Minibinder designs against a Chlorella MD-2-related protein

The target was an MD-2-related lipid-recognition domain-containing protein from Chlorella, possibly a single domain of it.

Target sequence: MTAANNKVVATLLLAALLALHPATADWRTCDEGEFDVTGGDVEPYPVRAGEEVVFHVNVTSGAPITGGLLEVWVDYLGFHVYSSQGDLCEAVACPLAAGTHTLTFRQSLPKVAPPGPYLGVFQARNQGGILLFCIDINFRIAVWPA

Starting binder, with three helices: QSYAEAFREFMKIILDNEAGISPEEFRRKLKTLMKVLREELKDNEEVDLDEFQEIVDEFEEKHEEIVKKRQ

Modelled complex:
């Protein structure tokens, strides 16, 4: 009975955690680019307003990156609440060889960002304007501390 | 800074970025926003959600004025 009870307890705890708190951010590709996007994640989760958030994007590339443009924007409940663009090579270590990579993007969110569901979009193009990847990451910002 | 002051600053960001949509769409999206905030902040006794609603109403008027000037 002890071994069976442990499996039942573990199953109930996992179900309770899934019902109360999503375990991870959700992701999908937003457009077809030269790279295959194979994953997306955010840390910490849930995200806290005014703190640094780290986005991880998993890609498989058939070509190196030596330069380009990174565009980032954030939507809250259909409102466009943040955008930036800049040198892709300031966000990733260039030159980036062809192959499988986890790219890391650090963003500081406004201290005034309200809690709830957000959509982060990361779009990268090379020097020639060719889309490398586009990823949507759904994440949550935690309630404001008292 | 109070939570209301933070929310007002956030509403300025929204207004700056959404000046191009219709007043009806803006109101609909803000109604959804307030529904979500009331649920997310229901246990925070330091947040006055009626004050947030007053701020939303103010920014609906500001948005309507901007749309009229572009007309």
């Amino acid at each position: 009975m002890t071994a069976a009870n442990n499996k039942v307890v573990a199953t109930l705890l996992l179900a309770a955690l899934l019902a109360l708190h999503p375990a991870t951010a959700d992701w999908r590709t937003c457009d077809e680019g030269e790279f295959d996007v194979t994953g997306g994640d955010v840390e910490p989760y849930p995200v806290r307003a005014g703190e640094e958030v780290v986005f991880h994007v998993n890609v498989t590339s058939g070509a190196p990156i030596t330069g380009g443009l990174l565009e980032v924007w954030v939507d809250y409940l259909g409102f466009h609440v943040y955008s930036s663009q800049g040198d892709l090579c300031e966000a990733v270590a260039c030159p980036l060889a062809a192959g499988t990579h986890t790219l890391t993007f650090r963003q500081s969110l406004p201290k005034v960002a309200p809690p709830g569901p957000y959509l982060g979009v990361f779009q990268a193009r090379n020097q020639g304007g060719i889309l490398l990847f586009c990823i949507d990451i759904n994440f949550r910002i935690a309630v404001w501390p008292a | 800074q109070s939570y209301a002051e933070a929310f007002r600053e956030f509403m300025k960001i929204i207004l700056d970025n959404e000046a191009g949509i219709s007043p009806e769409e803006f109101r609909r999206k803000l109604k959804t926003l307030m529904k979500v905030l009331r649920e997310e902040l229901k246990d925070n006794e330091e947040v006055d959600l009626d004050e947030f609603q007053e701020i939303v109403d103010e920014f609906e008027e500001k948005h309507e004025e901007i749309v009229k000037k572009r007309q």

The site comprised target residues Y76 to V81, K111 to Y118, R140 and V143 to A146, spread over strands and loops. The binder had 71 residues, so every higher residue number here belongs to the target. All structures and outcomes were computed, and none was checked by experiment.

Design 1. F10M/I14P changed the binder's first helix, where F10 lay against target Y76, V81, V112 and P114, and I14 against F79. Predicted affinity was higher, and this became the running best. In a shifted pose, M10 traded V112 for Y118 and P14 added V81. Extra nonpolar packing may have outweighed lost hydrogen bonds to the H80 backbone.

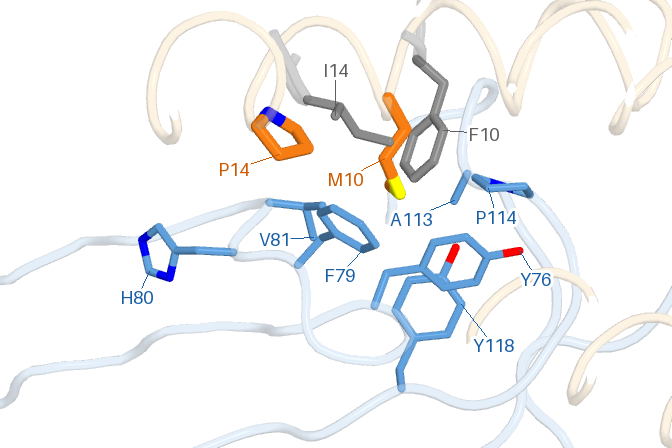
F10M/I14P near target Y76, F79, V81 and Y118, with old side chains gray, new ones orange and target residues blue. Here and below, any dashes link polar atoms that lie close in one sampled model; the text follows the consensus of the predictions, so the two can differ.

Design 2. L33V/L37F/V47G replaced two leucines touching Y76 and L77, with L33 also on F79, and a loop valine touching V143. It scored far below the running best. V33 lost Y76, F37 moved to P114 and P115, and G47 made no lasting contact. Thinner cover over Y76 was a plausible cost.

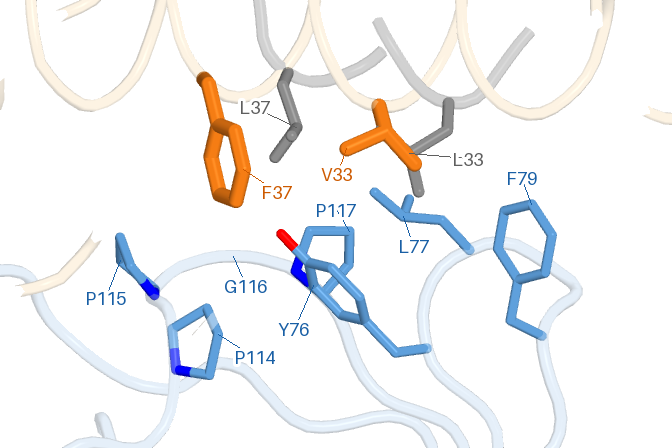
L33V/L37F near target Y76, L77, F79 and P115.

Design 3. A6H/L30I/E40Q altered contacts with V112 and A113 (A6), F79 (L30) and, marginally, R140 (E40). It came out far behind in the prediction. H6 exchanged A113 for W144, I30 kept F79, and Q40 hydrogen-bonded to R140. Binder Y3, F7 and M10 each lost a contact, suggesting a disturbed first helix.

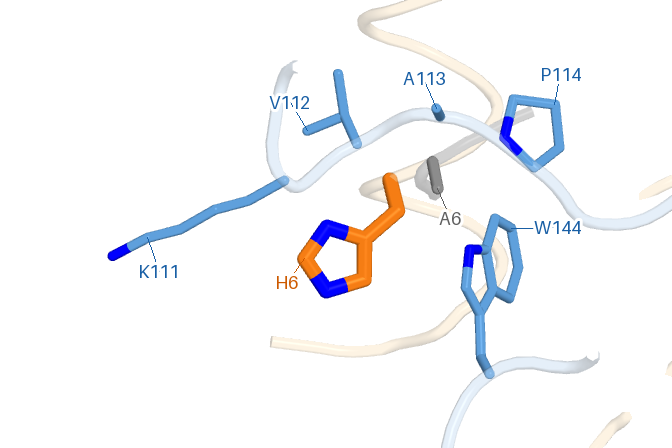
A6H near target V112, A113 and W144.

Design 4. A6K/E18N changed the alanine on V112 and A113 and a loop glutamate that grazed G78, F79 and H80. It scored far below the running best. The binder could not be placed reliably, leaving no contacts to explain why.

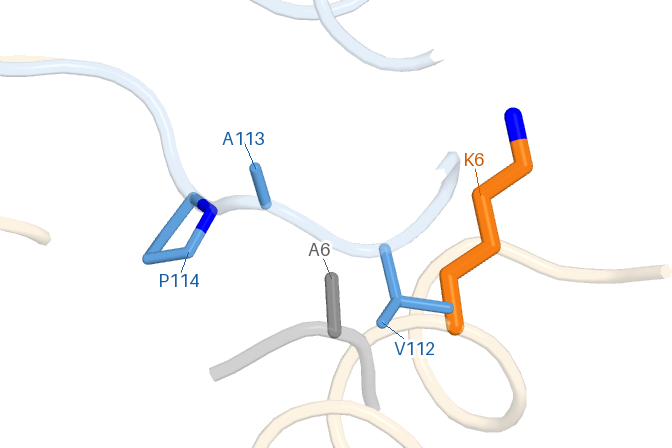
A6K near target V112, A113 and P114.

Design 5. Q1L/L33H replaced a terminal glutamine that brushed V112 and the leucine on Y76, L77 and F79. The prediction put it far behind, with no trustworthy binding arrangement. A polar histidine probably suited that hydrophobic patch poorly, though Q1L was not tested separately.

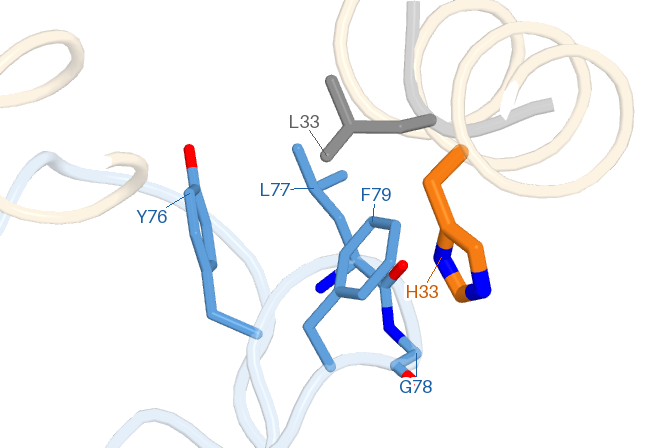
L33H near target Y76, L77 and F79.

Design 6. Q1E/K29R changed the same glutamine and a lysine that rested on F79 and hydrogen-bonded to the G78 backbone. Predicted affinity was lower. E1 made no lasting contact, and R29 kept F79 without the hydrogen bond. That loss may have contributed, along with L33 leaving Y76 and P14 leaving V81.

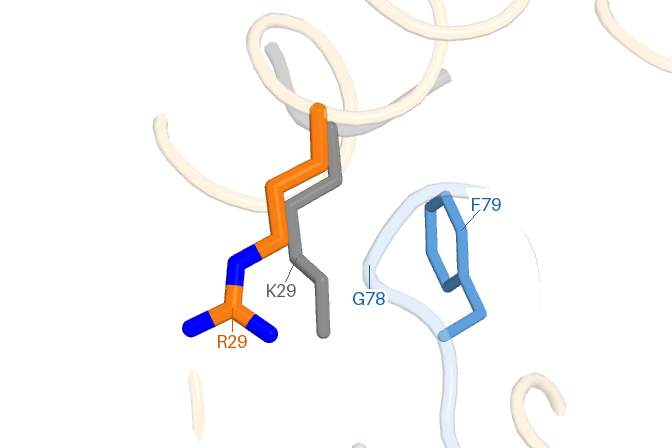
K29R near target G78 and F79.

Design 7. L33H/L37A replaced both leucines covering Y76 and L77. It scored far below the running best, and its placement was uncertain. This repeated the result of design 5 with a different partner change, strengthening the inference that position 33 needed a nonpolar side chain.

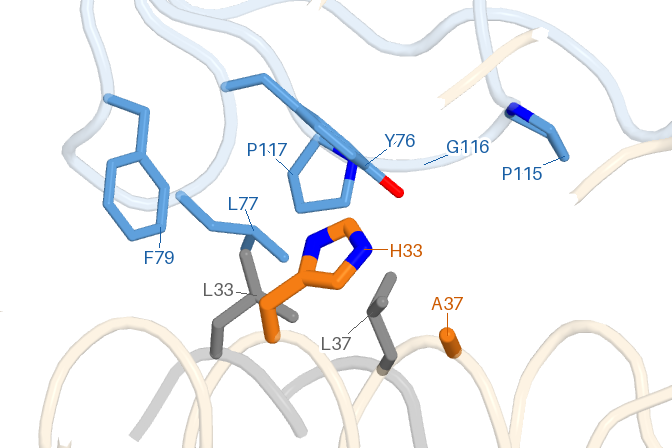
L33H/L37A near target Y76, L77 and F79.

Design 8. M10Y/V36W enlarged the methionine on Y76, V81, P114 and Y118 and the valine on L77. It came out far behind in the prediction. W36 extended to P115, G116 and P117, but Y10 left Y76 and Y118 for V112 and A113. Tyrosine's hydroxyl may have fitted poorly in this nonpolar spot, or W36 may have crowded the interface.

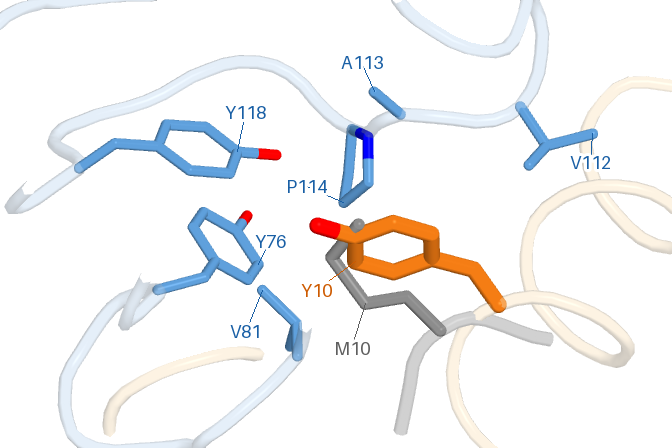
M10Y near target Y76, V81, V112 and Y118.

Design 9. M10H/I13V/K29R changed that methionine, the isoleucine on V81 and the lysine on G78 and F79. Predicted affinity was far lower. The pose moved, H10 touched only V112, A113 and P114, and V13 lost its hold. R29 retained the G78 hydrogen bond this time, making lost packing on Y76 and V81 the likelier cause.

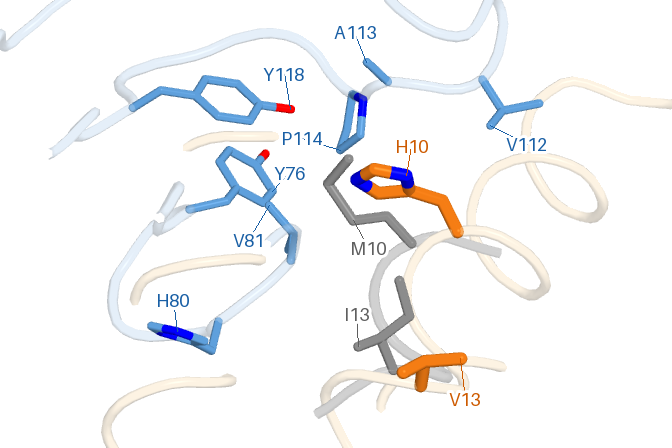
M10H/I13V near target Y76, V81 and P114.

Design 10. A6K/M10F/N44H changed A6 on V112 and A113, M10 on Y76, V81, P114 and Y118, and loop residue N44 on V143. It scored above design 1 and replaced it as the running best. The pose shifted: K6 spanned V112 and W144, F10 regained its starting contacts, H44 kept V143, and binder N17 and E18 again hydrogen-bonded to the H80 backbone. Phenylalanine plausibly supplied bulk without a polar group, although no change was isolated. A6K, also in design 4, was evidently tolerable here.

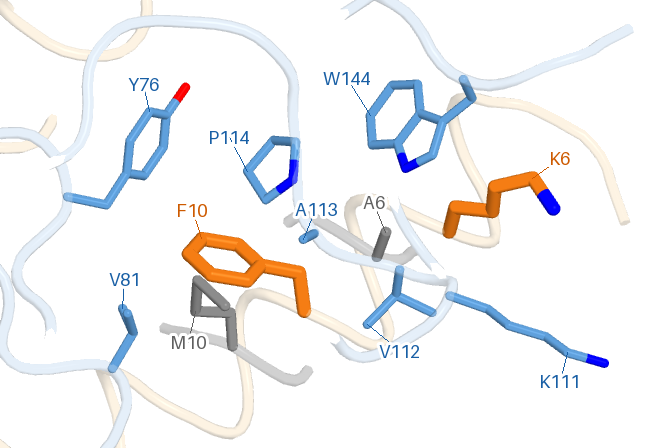
M10F/A6K near target Y76, V81, V112 and W144.

Design 11. P14V/E18N/L33M changed three residues touching F79, of which E18 also hydrogen-bonded to the H80 backbone and L33 also covered Y76 and L77. It came out ahead in the prediction and became the running best. V14 kept F79, M33 kept Y76 and L77, and N18 held the hydrogen bond while adding packing on H80. Removing a helix proline may have helped, as may the closer fit at H80. Both changes from design 4 were now present, suggesting that their effects depended on context.

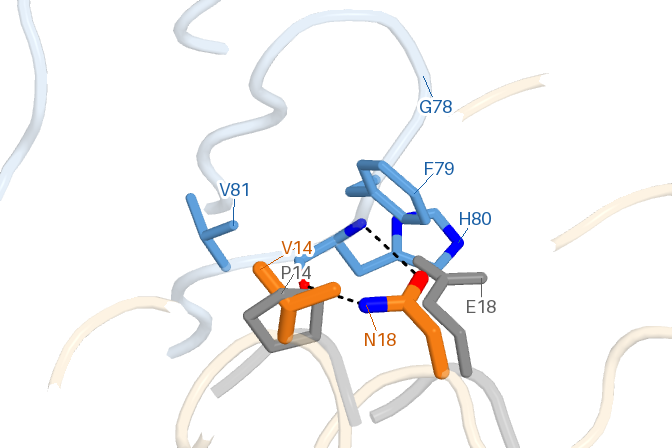
E18N/P14V near target F79, H80 and V81.

Design 12. I13M/N18W/L37V replaced I13 on V81, N18 on F79 and H80, and L37, by then on P115. Predicted affinity was lower. M13 moved to F79, W18 touched only F79, and V37 merely grazed Y76. The hydrogen bonds to H80 and G78 disappeared, and extra bulk around F79 apparently could not compensate.

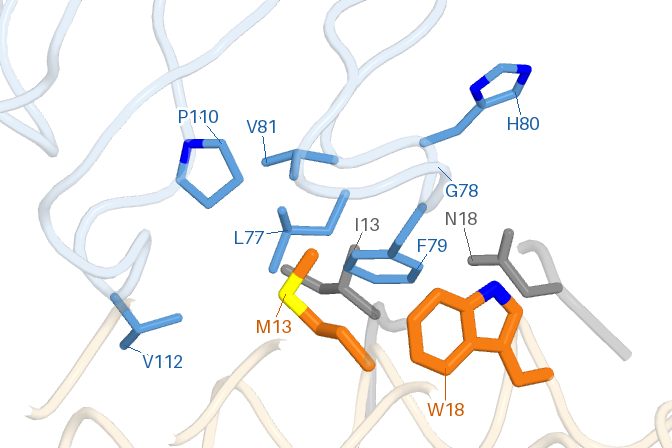
N18W/I13M near target F79, H80 and V81.

Design 13. Y3P/F52M/R70N replaced two aromatics on W144 and an arginine with no regular target contact. It scored about level with the running best, which was retained. P3 still touched W144, M52 only brushed it, and N70 made no lasting contact. W144 apparently did not require aromatic partners.

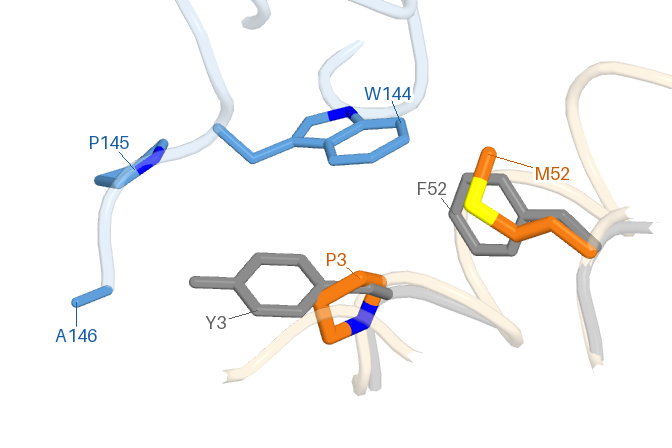
Y3P/F52M near target W144, P145 and A146.

Design 14. V14W/N17S/N18E changed V14 on F79, N17 on H80 and N18 on both. The prediction placed it far behind. W14 spread across Y76, L77 and F79, while S17 and E18 touched only F79. Since glutamate at 18 had bonded to H80 earlier, the tryptophan may have pushed this segment out of position.

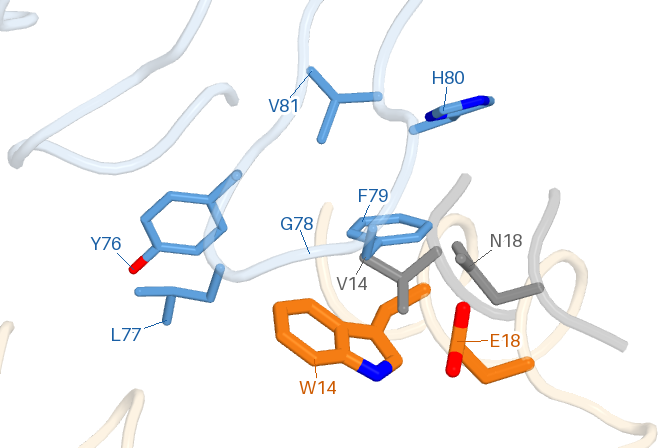
V14W/N18E near target Y76, L77, F79 and H80.

Design 15. E9M/K29S/L37I altered E9 on V112, K29 on G78 and F79, and L37 on P115. It scored far below the running best and yielded no dependable pose. Serine was probably too short to reach G78, but the cause could not be assigned.

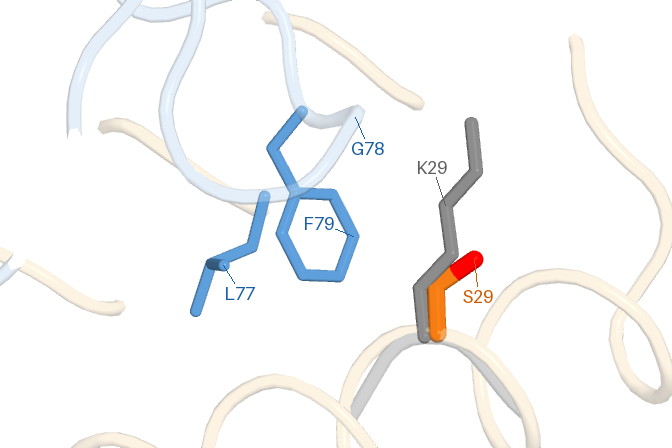
K29S near target L77, G78 and F79, with the variant laid onto the earlier design's pose.

Design 16. Y3W/K6M/I13W changed Y3 on W144, K6 on V112 and W144, and I13 on V81. Predicted affinity was far lower. W3 added V143 and a hydrogen bond to the P145 backbone, M6 kept the lysine's contacts, and W13 added H80 and Y82. Binder N18 lost packing on H80 and L41 left P115, but the contacts did not explain so large a drop.

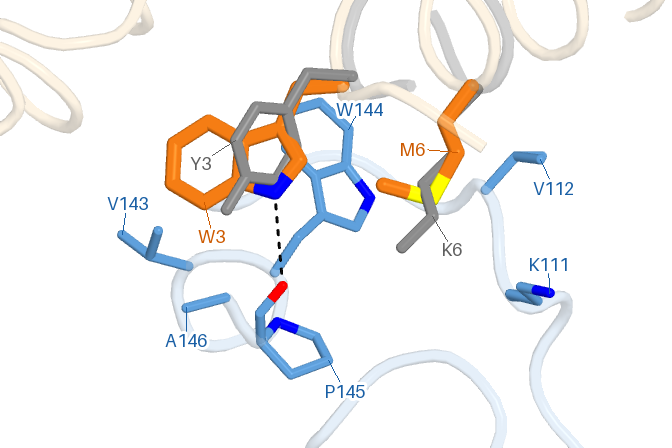
K6M/Y3W near target V112, V143, W144 and P145.

Design 11 was the overall best, scoring far above the start with a confidently predicted interface. Its net changes were A6K/I14V/E18N/L33M/N44H.

Final sequence: QSYAEKFREFMKIVLDNNAGISPEEFRRKLKTMMKVLREELKDHEEVDLDEFQEIVDEFEEKHEEIVKKRQ

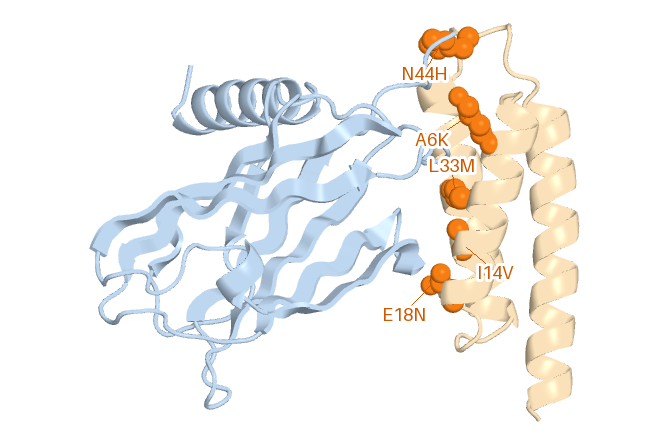
The final complex, with the target pale blue, the binder pale orange and side chains that differ from the start as orange spheres.

Although changes were never tested singly, the predictions favored nonpolar cover over target Y76, L77, F79 and V81. On the binder, that meant phenylalanine or methionine at 10, isoleucine at 13, a compact residue such as valine at 14, and leucine or methionine at 33, supported by F26, L30 and V36. They also favored L37 beside P115 and polar side chains reaching the target backbone, with K29 at G78 and N18 at H80. Binder K6 on V112 and W144, H44 on V143 and an E40 salt bridge to R140 completed the modelled interface, while positions 3 and 52 seemed more forgiving. The predictions argued against histidine at 10 or 33, tyrosine at 10, replacing K29 or L37, and tryptophan at 3, 13, 14, 18 or 36, even where it touched more of the target.